Minibinder design against a Spirochaetota PIN domain nuclease

The target is a PIN domain nuclease from Spirochaetota.

Target sequence: MNKIFIDCNIILDWVFDRLPFSIYAVKLITLIENKKITAFTTPLILSNTYYIIQKKKNRKVADNFLKDCKKVFKILDLTEHITLKAIDNRFVDFEDDVHYYSALSNNIEYIITRDKSHFESKNILILTAEEYLILINEI

Starting binder sequence: SRRRRRRLQRRRIAKILRSYAATFAFLARFMGRMGGSAEELARRLRRLRESMAREIERARRRYA

In silico complex, binder last:
């Protein structure tokens, strides 16, 4: 079973129906909820998505979303070691660098993102949700 | 062979139908938890049905 890392924008595409990406995001999250794929996220991504959902909806909806995330995703630790790797190996965006090294240190095979250019394609495959679904024959 | 292609086509379409059935169910539950309107749910379901139709048509052409 493939391990994937889900960035903030994939979650927001799903939650807020951000076209044209939302169709693929919803299909991907469905597979994750049904345990067909193992997916990972981080406390930083949860914090960012919580803030946006709380602002656009309300606290109760945002709190319920976190409960769903707890059931759907595995949540990675963000350690000093990972942070220092990101600081010492800057690419495009520091937060994305932290997530890259978090995924790498946890042997995650794919990073799923809309911003492929934000990630080094050296040791992890960087795919959009559509590209990943095609790869696993779901579309 | 024509028979083999028809069998592959039927398998692919069945997989598409199962995948979208799961997706419809998930979206309905999710929208209920988020307090989404019936109009918003209907709009999102319509887009998923359109996507499903495109995938089915693609599968029919691929294995024709």
């Amino acid at each position: 079973m493939n391990k994937i890392f889900i960035d903030c924008n994939i979650i927001l595409d799903w939650v807020f129906d951000r076209l044209p990406f939302s169709i693929y995001a919803v299909k991907l999250i469905t597979l994750i909820e049904n345990k067909k794929i193992t997916a990972f996220t981080t406390p930083l991504i949860l914090s960012n998505t919580y803030y946006i959902i709380q602002k656009k909806k309300n606290r109760k909806v945002a709190d319920n979303f976190l409960k769903d995330c707890k059931k759907v995703f595995k949540i990675l630790d963000l350690t000093e070691h990972i942070t220092l790797k990101a600081i010492d190996n800057r690419f495009v965006d520091f937060e994305d660098d932290v997530h890259y090294y978090s995924a790498l240190s946890n042997n995650i095979e794919y990073i799923i993102t809309r911003d492929k250019s934000h990630f080094e394609s050296k040791n992890i495959l960087i795919l959009t949700a559509e590209e990943y679904l095609i790869l696993i024959n779901e579309i | 062979s024509r028979r083999r292609r028809r069998r592959l086509q039927r398998r692919r379409i069945a997989k598409i139908l199962r995948s979208y059935a799961a997706t419809f169910a998930f979206l309905a539950r999710f929208m209920g938890r988020m307090g989404g309107s019936a109009e918003e749910l209907a709009r999102r379901l319509r887009r998923l049905r359109e996507s499903m139709a495109r995938e089915i048509e693609r599968a029919r052409r691929r294995y024709a």

Every statement about binding here comes from a prediction of the interface, so structures and outcomes alike are computed, not measured.

Step 1. Glu55→Lys, in the binder's second helix, makes the design less likely to bind, by the model. Glu55 forms a salt bridge with target Lys27 and rests against target Ile139. The lysine instead touches target Glu138 and Ile139 and hydrogen bonds to the latter's backbone. Binder Ser19 and Leu27 gain contacts, while binder Lys15 loses its bond to target Asn137. Trading a salt bridge for a like charge near Lys27 probably outweighs the gains, and Glu55 stays.

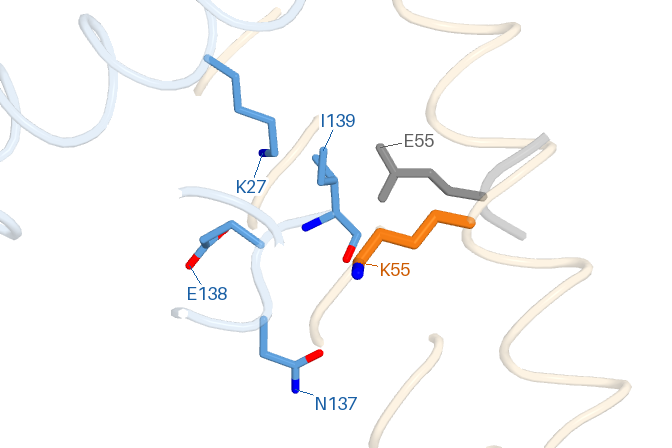
Glu55→Lys, with the old side chain in gray, the new one in orange, and target Lys27, Asn137, Glu138 and Ile139 in blue. Dashes in these pictures mark polar contacts in a single prediction; some don't hold up in repeat predictions, and the text doesn't count them.

Step 2. With Phe26→Leu, Leu48→Ile and Glu55→Lys together, predicted binding becomes far less likely. Phe26, in the first helix, lies against target Trp14, Val26, Ile29, Thr30 and Glu33, whereas the smaller leucine reaches only Ile29 and Thr30. Ile48 makes fuller contact with target Ile23, and Lys55 again gives up the salt bridge. Losing the aromatic ring plausibly adds to the cost of the charge reversal, though its share is not isolated. None of the replacements is kept.

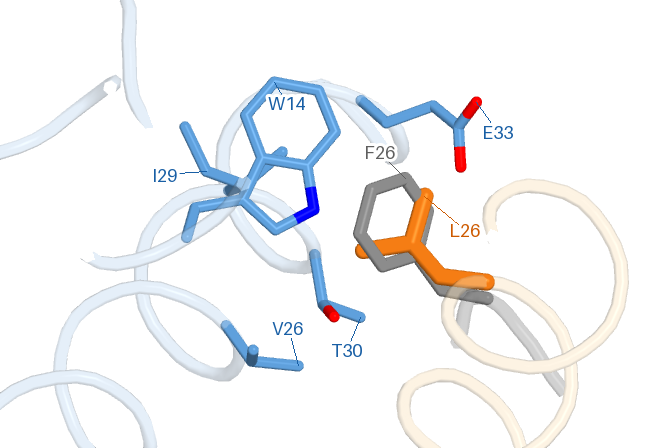
Phe26→Leu beside target Trp14, Val26, Ile29, Thr30 and Glu33.

Step 3. Lys15→His, in the first helix, gives a design the model finds more likely to bind. The lysine hydrogen bonds to the backbone of target Asn137. Histidine bonds to both the backbone and the side chain of target Glu138, and binder Ser19 also gains a bond to that glutamate. The shorter, less flexible side chain may hold the end of the target chain more steadily. This becomes the working design.

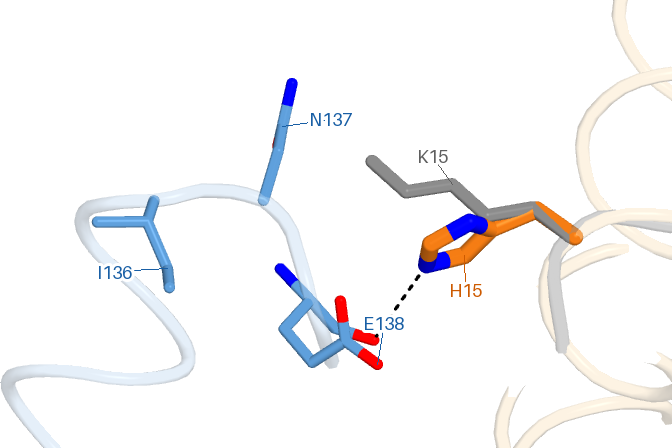
Lys15→His with target Ile136, Asn137 and Glu138.

Step 4. Met31→Gly lowers the modelled likelihood of binding. Neither residue has a lasting contact with the target, so the contacts do not explain the result. Glycine is a poor helix former and may loosen the first helix, which carries much of the interface. The working design keeps Met31.

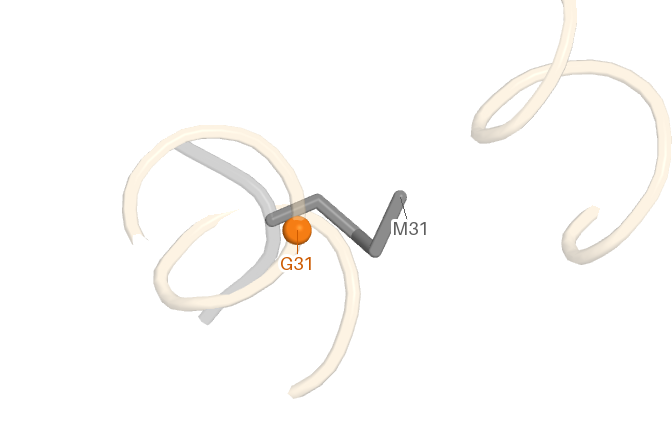
Met31→Gly, with no target residue near enough to draw.

Step 5. After Arg49→Asp, the binder is predicted to be about as likely to bind as before. This second-helix position makes no steady contact with the target in either form, which probably explains why it tolerates a reversed charge. The replacement is not carried forward.

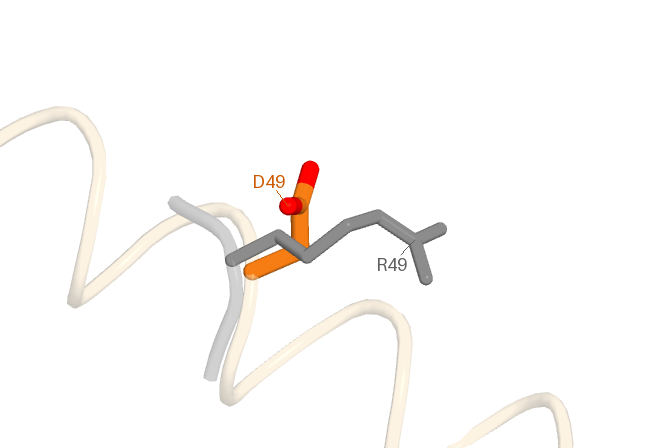
Arg49→Asp, with no target residue in drawing range.

Step 6. Combining Arg12→Lys, Arg33→Tyr and Arg44→Pro leaves the design far less likely to bind, by the model. In the working design, Arg12 hydrogen bonds to the backbone of target Asn137 and Ile139, Arg33 pairs with target Asp68, and Arg44 pairs with target Asp17 while bonding to the backbone of target Trp14. The variant cannot be placed reliably on the target. Lost salt bridges and a proline within the second helix are both plausible causes. All three arginines stay.

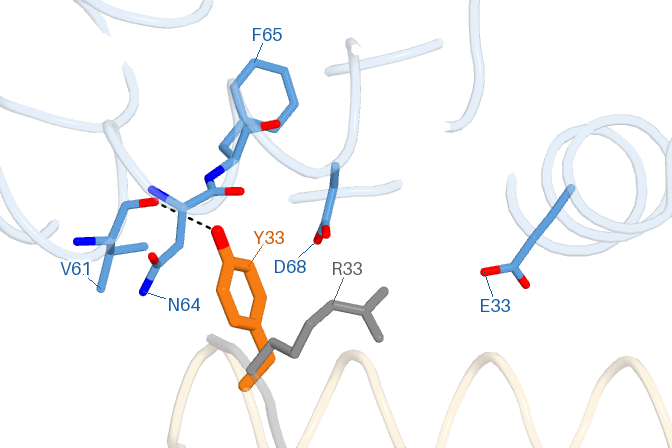
Arg33→Tyr with target Glu33, Val61, Asn64, Phe65 and Asp68.

Step 7. Thr23→Val, Phe26→Tyr and Leu48→Val sharply reduce the predicted chance of binding. Thr23 touches target Val26 and Lys27, while valine touches Lys27 and Thr30. Tyr26 adds a hydrogen bond to target Trp14 but loses contact with target Val26 and Thr30. Val48 meets target Ile23, and binder His15 loses its backbone bond to target Glu138. The added hydroxyl may shift the ring within a largely nonpolar patch, but no single replacement can be blamed. The set is dropped.

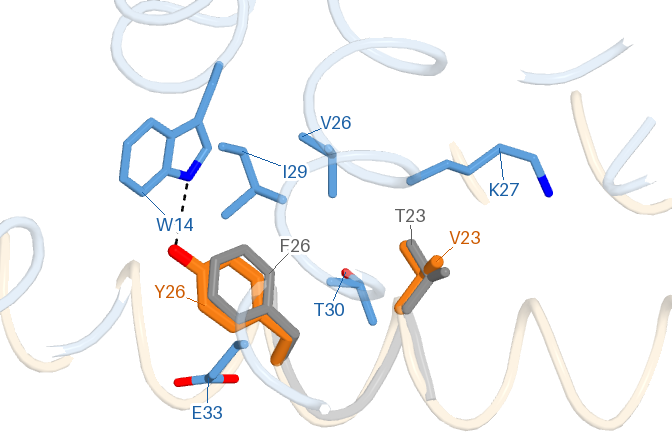
Phe26→Tyr and Thr23→Val among target Trp14, Val26, Lys27, Ile29, Thr30 and Glu33.

Step 8. Met34→Tyr, late in the first helix, leaves the modelled likelihood of binding essentially unchanged. Methionine touches only target Val61. Tyrosine also reaches target Val15, Asn64 and Phe65 and hydrogen bonds to target Asp68. There appears to be room for a ring, but the wider contact brings no predicted benefit, and Met34 remains.

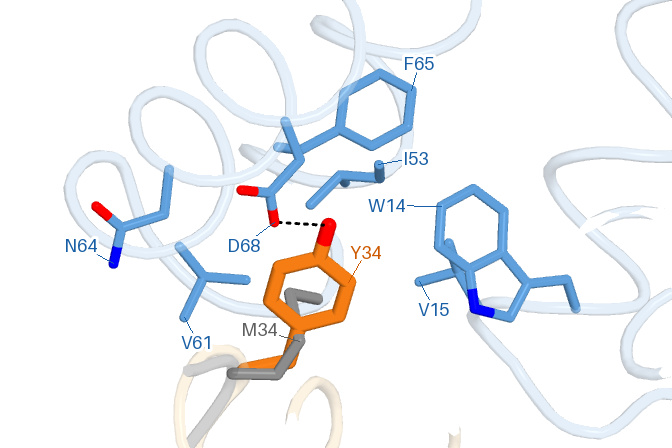
Met34→Tyr with target Trp14, Val15, Ile53, Val61, Asn64, Phe65 and Asp68.

Step 9. The model finds Ser51→Gln about as likely to bind as the working design. Both side chains lie against target Ile23 from the second helix, so the longer one finds no new partner. Elsewhere, binder His15 loses its backbone bond to target Glu138 without evident cost. Ser51 is retained.

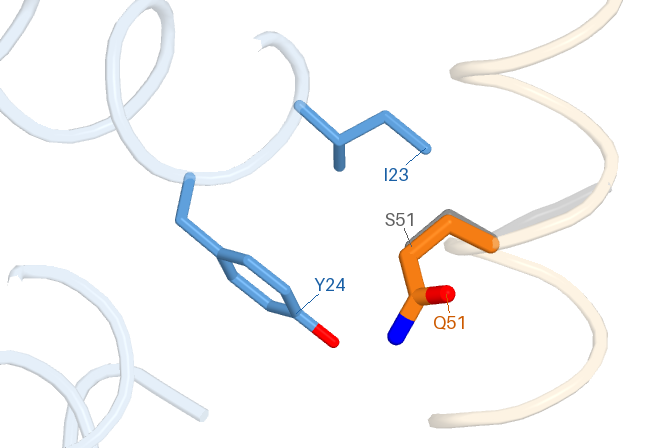
Ser51→Gln beside target Ile23 and Tyr24.

Step 10. Thr23→Ser, Arg47→Met and Arg62→Lys together make binding more likely, by the model. Ser23 exchanges the threonine's packing against target Val26 and Lys27 for a hydrogen bond to target Thr30, which binder Phe26 no longer touches. Met47 keeps the contact with target Leu19 and gives up the salt bridge to target Asp17, but binder Arg43 takes over that pairing. Position 62 stays clear of the target. The new hydrogen bond and a nonpolar neighbor for Leu19 may both help, though their effects cannot be separated. All three enter the working design.

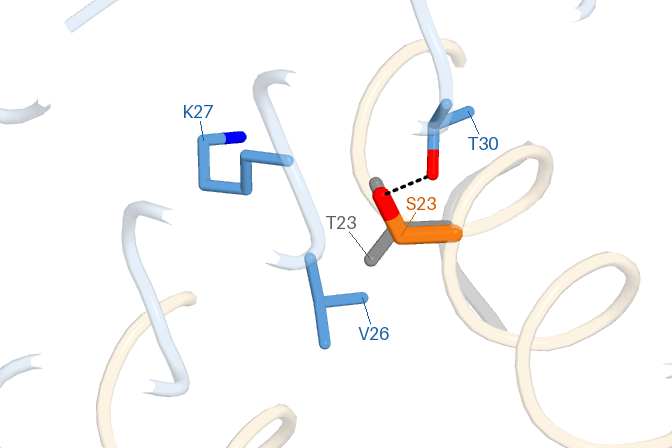
Thr23→Ser with target Val26, Lys27 and Thr30.

Step 11. A variant carrying Tyr20→Gln, Phe26→His and Arg58→Met is predicted to be less likely to bind. Tyr20 leans on target Lys27, which glutamine only grazes. His26 hydrogen bonds to target Trp14 and Glu33 and touches target Thr30, but loses the phenylalanine's contact with target Ile29. Position 58 has no steady contact either way. Binder Ser19 and Ser23 also lose their bonds to target Lys27 and Thr30, respectively. The new polar contacts seem not to repay these losses, and the variant is set aside.

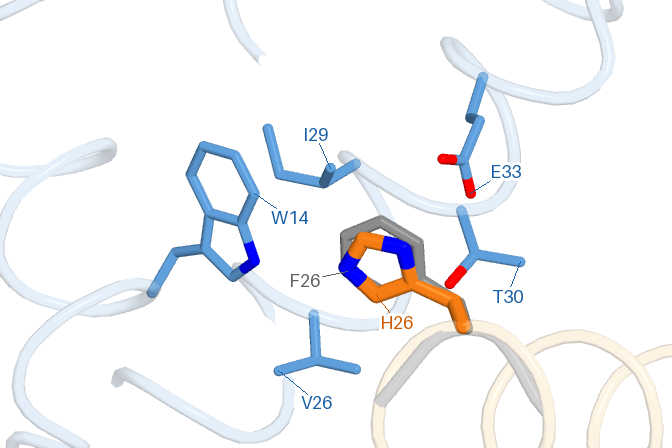
Phe26→His among target Trp14, Val26, Ile29, Thr30 and Glu33.

Step 12. Ser51→Gln, now made on the updated working design, has little effect on the predicted chance of binding. Serine only brushes target Ile23 in this design, and glutamine makes fuller contact. As in step 9, the choice between them appears to matter little, and serine stays.

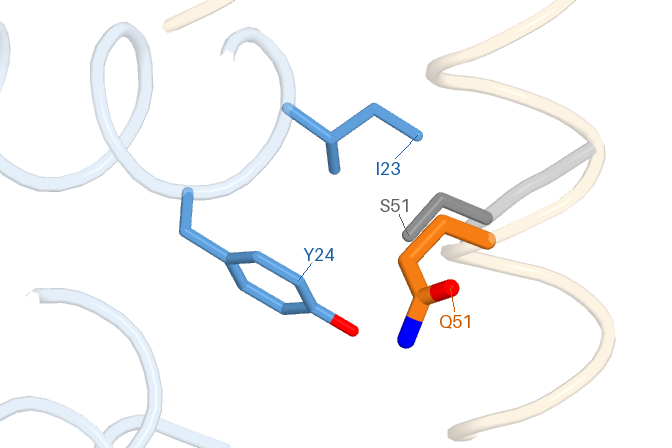
Ser51→Gln with target Ile23 and Tyr24.

Step 13. With Tyr20→Trp, Phe30→Asn and Glu55→Met, the model finds binding far less likely. The original residues rest on the target, Tyr20 against Lys27, Phe30 against Trp14 and Val15, and Glu55 against Ile139. The variant has no dependable bound arrangement, so its contacts are unknown. Putting a small polar amide where Phe30 covers a hydrophobic patch is a plausible cause, although the other replacements may contribute. None is adopted.

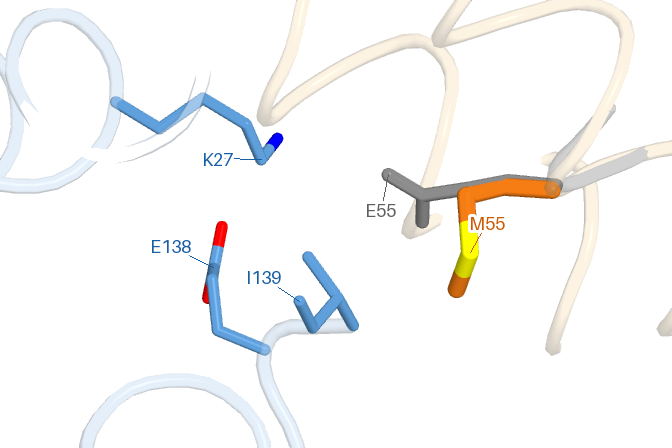
Glu55→Met, with the variant laid onto the earlier design's pose, near target Lys27, Glu138 and Ile139.

Step 14. Ser23→Asn alone makes the design far less likely to bind, by the model. Serine hydrogen bonds to target Thr30, whereas with asparagine the binder finds no reliable position on the target. Since threonine is also accommodated here, the likely problem is that the longer amide does not fit where the first helix lies against the target's helix. Ser23 is kept.

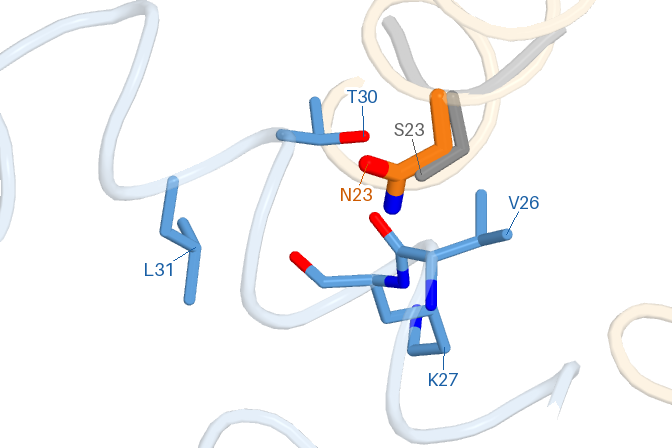
Ser23→Asn, with the variant overlaid on the earlier design's pose, near target Val26, Lys27, Thr30 and Leu31.

Step 15. Ser23→Asp, Arg44→Ala and Arg58→Gln bring a large fall in the predicted likelihood of binding. No trustworthy complex emerges. Aspartate resembles asparagine in size and adds a charge, so it may crowd the site near target Thr30 in the same way. Alanine cannot reproduce the bonds from Arg44 to target Asp17 and Trp14, while Arg58 has no steady contact to lose. The causes are not separated, and the working design stands.

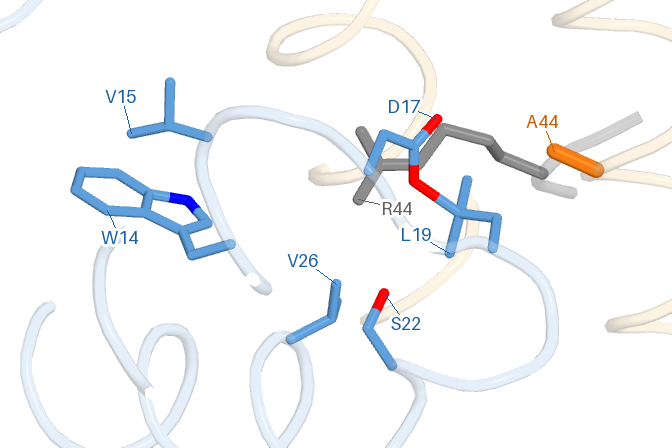
Arg44→Ala with target Trp14, Val15, Asp17, Leu19, Ser22 and Val26.

Step 16. Gly36→Ala, in the loop between the binder's helices, leaves binding about as likely as before in the model. Neither residue steadily touches the target, and the loop seems to tolerate a methyl group. Binder His15 gains some packing against target Glu138, to no clear effect. Gly36 remains.

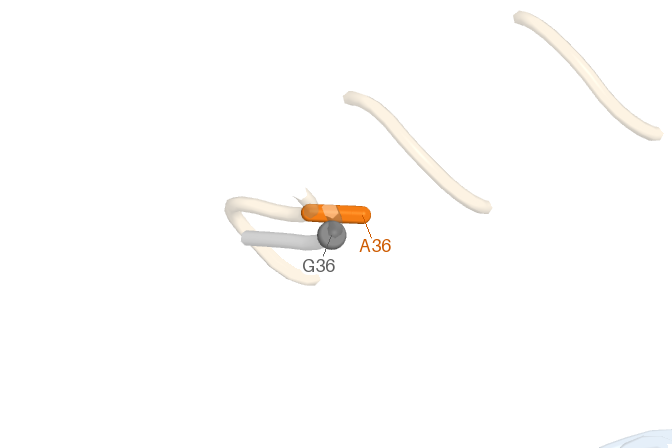
Gly36→Ala, with no target residue close enough to show.

The best design overall is the working design from step 10. It carries Lys15→His, Thr23→Ser, Arg47→Met and Arg62→Lys, and by the model it is more likely to bind than the starting design.

Final binder sequence: SRRRRRRLQRRRIAHILRSYAASFAFLARFMGRMGGSAEELARRLRMLRESMAREIERARRKYA

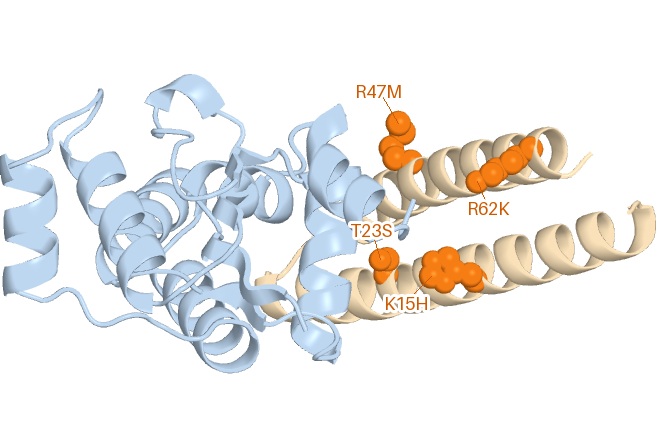
The whole final complex, with the target in pale blue, the binder in pale orange and the side chains that differ from the start as orange spheres.

The predictions favor a first helix with phenylalanine at binder positions 26 and 30, covering target Trp14, Val15 and Ile29, and a small hydroxyl side chain at position 23, where serine bonds to target Thr30. Histidine is preferred to lysine at position 15, the only improvement traced to a single replacement. It joins binder Arg12 and Ser19 in holding the target's last residues, while binder Tyr20 rests on target Lys27.

Around this center, the favored design meets the target's acidic residues with arginines: binder Arg29 with Glu33, Arg33 with Asp68, and Arg43 and Arg44 with Asp17. Binder Met34, Met47 and Leu48 supply nonpolar contact with target Val61, Leu19 and Ile23, respectively. Glutamate is preferred to lysine at binder position 55, although its initial salt bridge is absent from the final complex.

In the binder, the predictions disfavor asparagine at 23, glycine at 31 and lysine at 55, each tested alone. Aspartate at 23 and replacements of Tyr20, Phe26, Phe30 or Arg44 also appear unfavorable, but only on the evidence of combined changes. Extra contact from tyrosine at 34 or glutamine at 51 brings no predicted gain.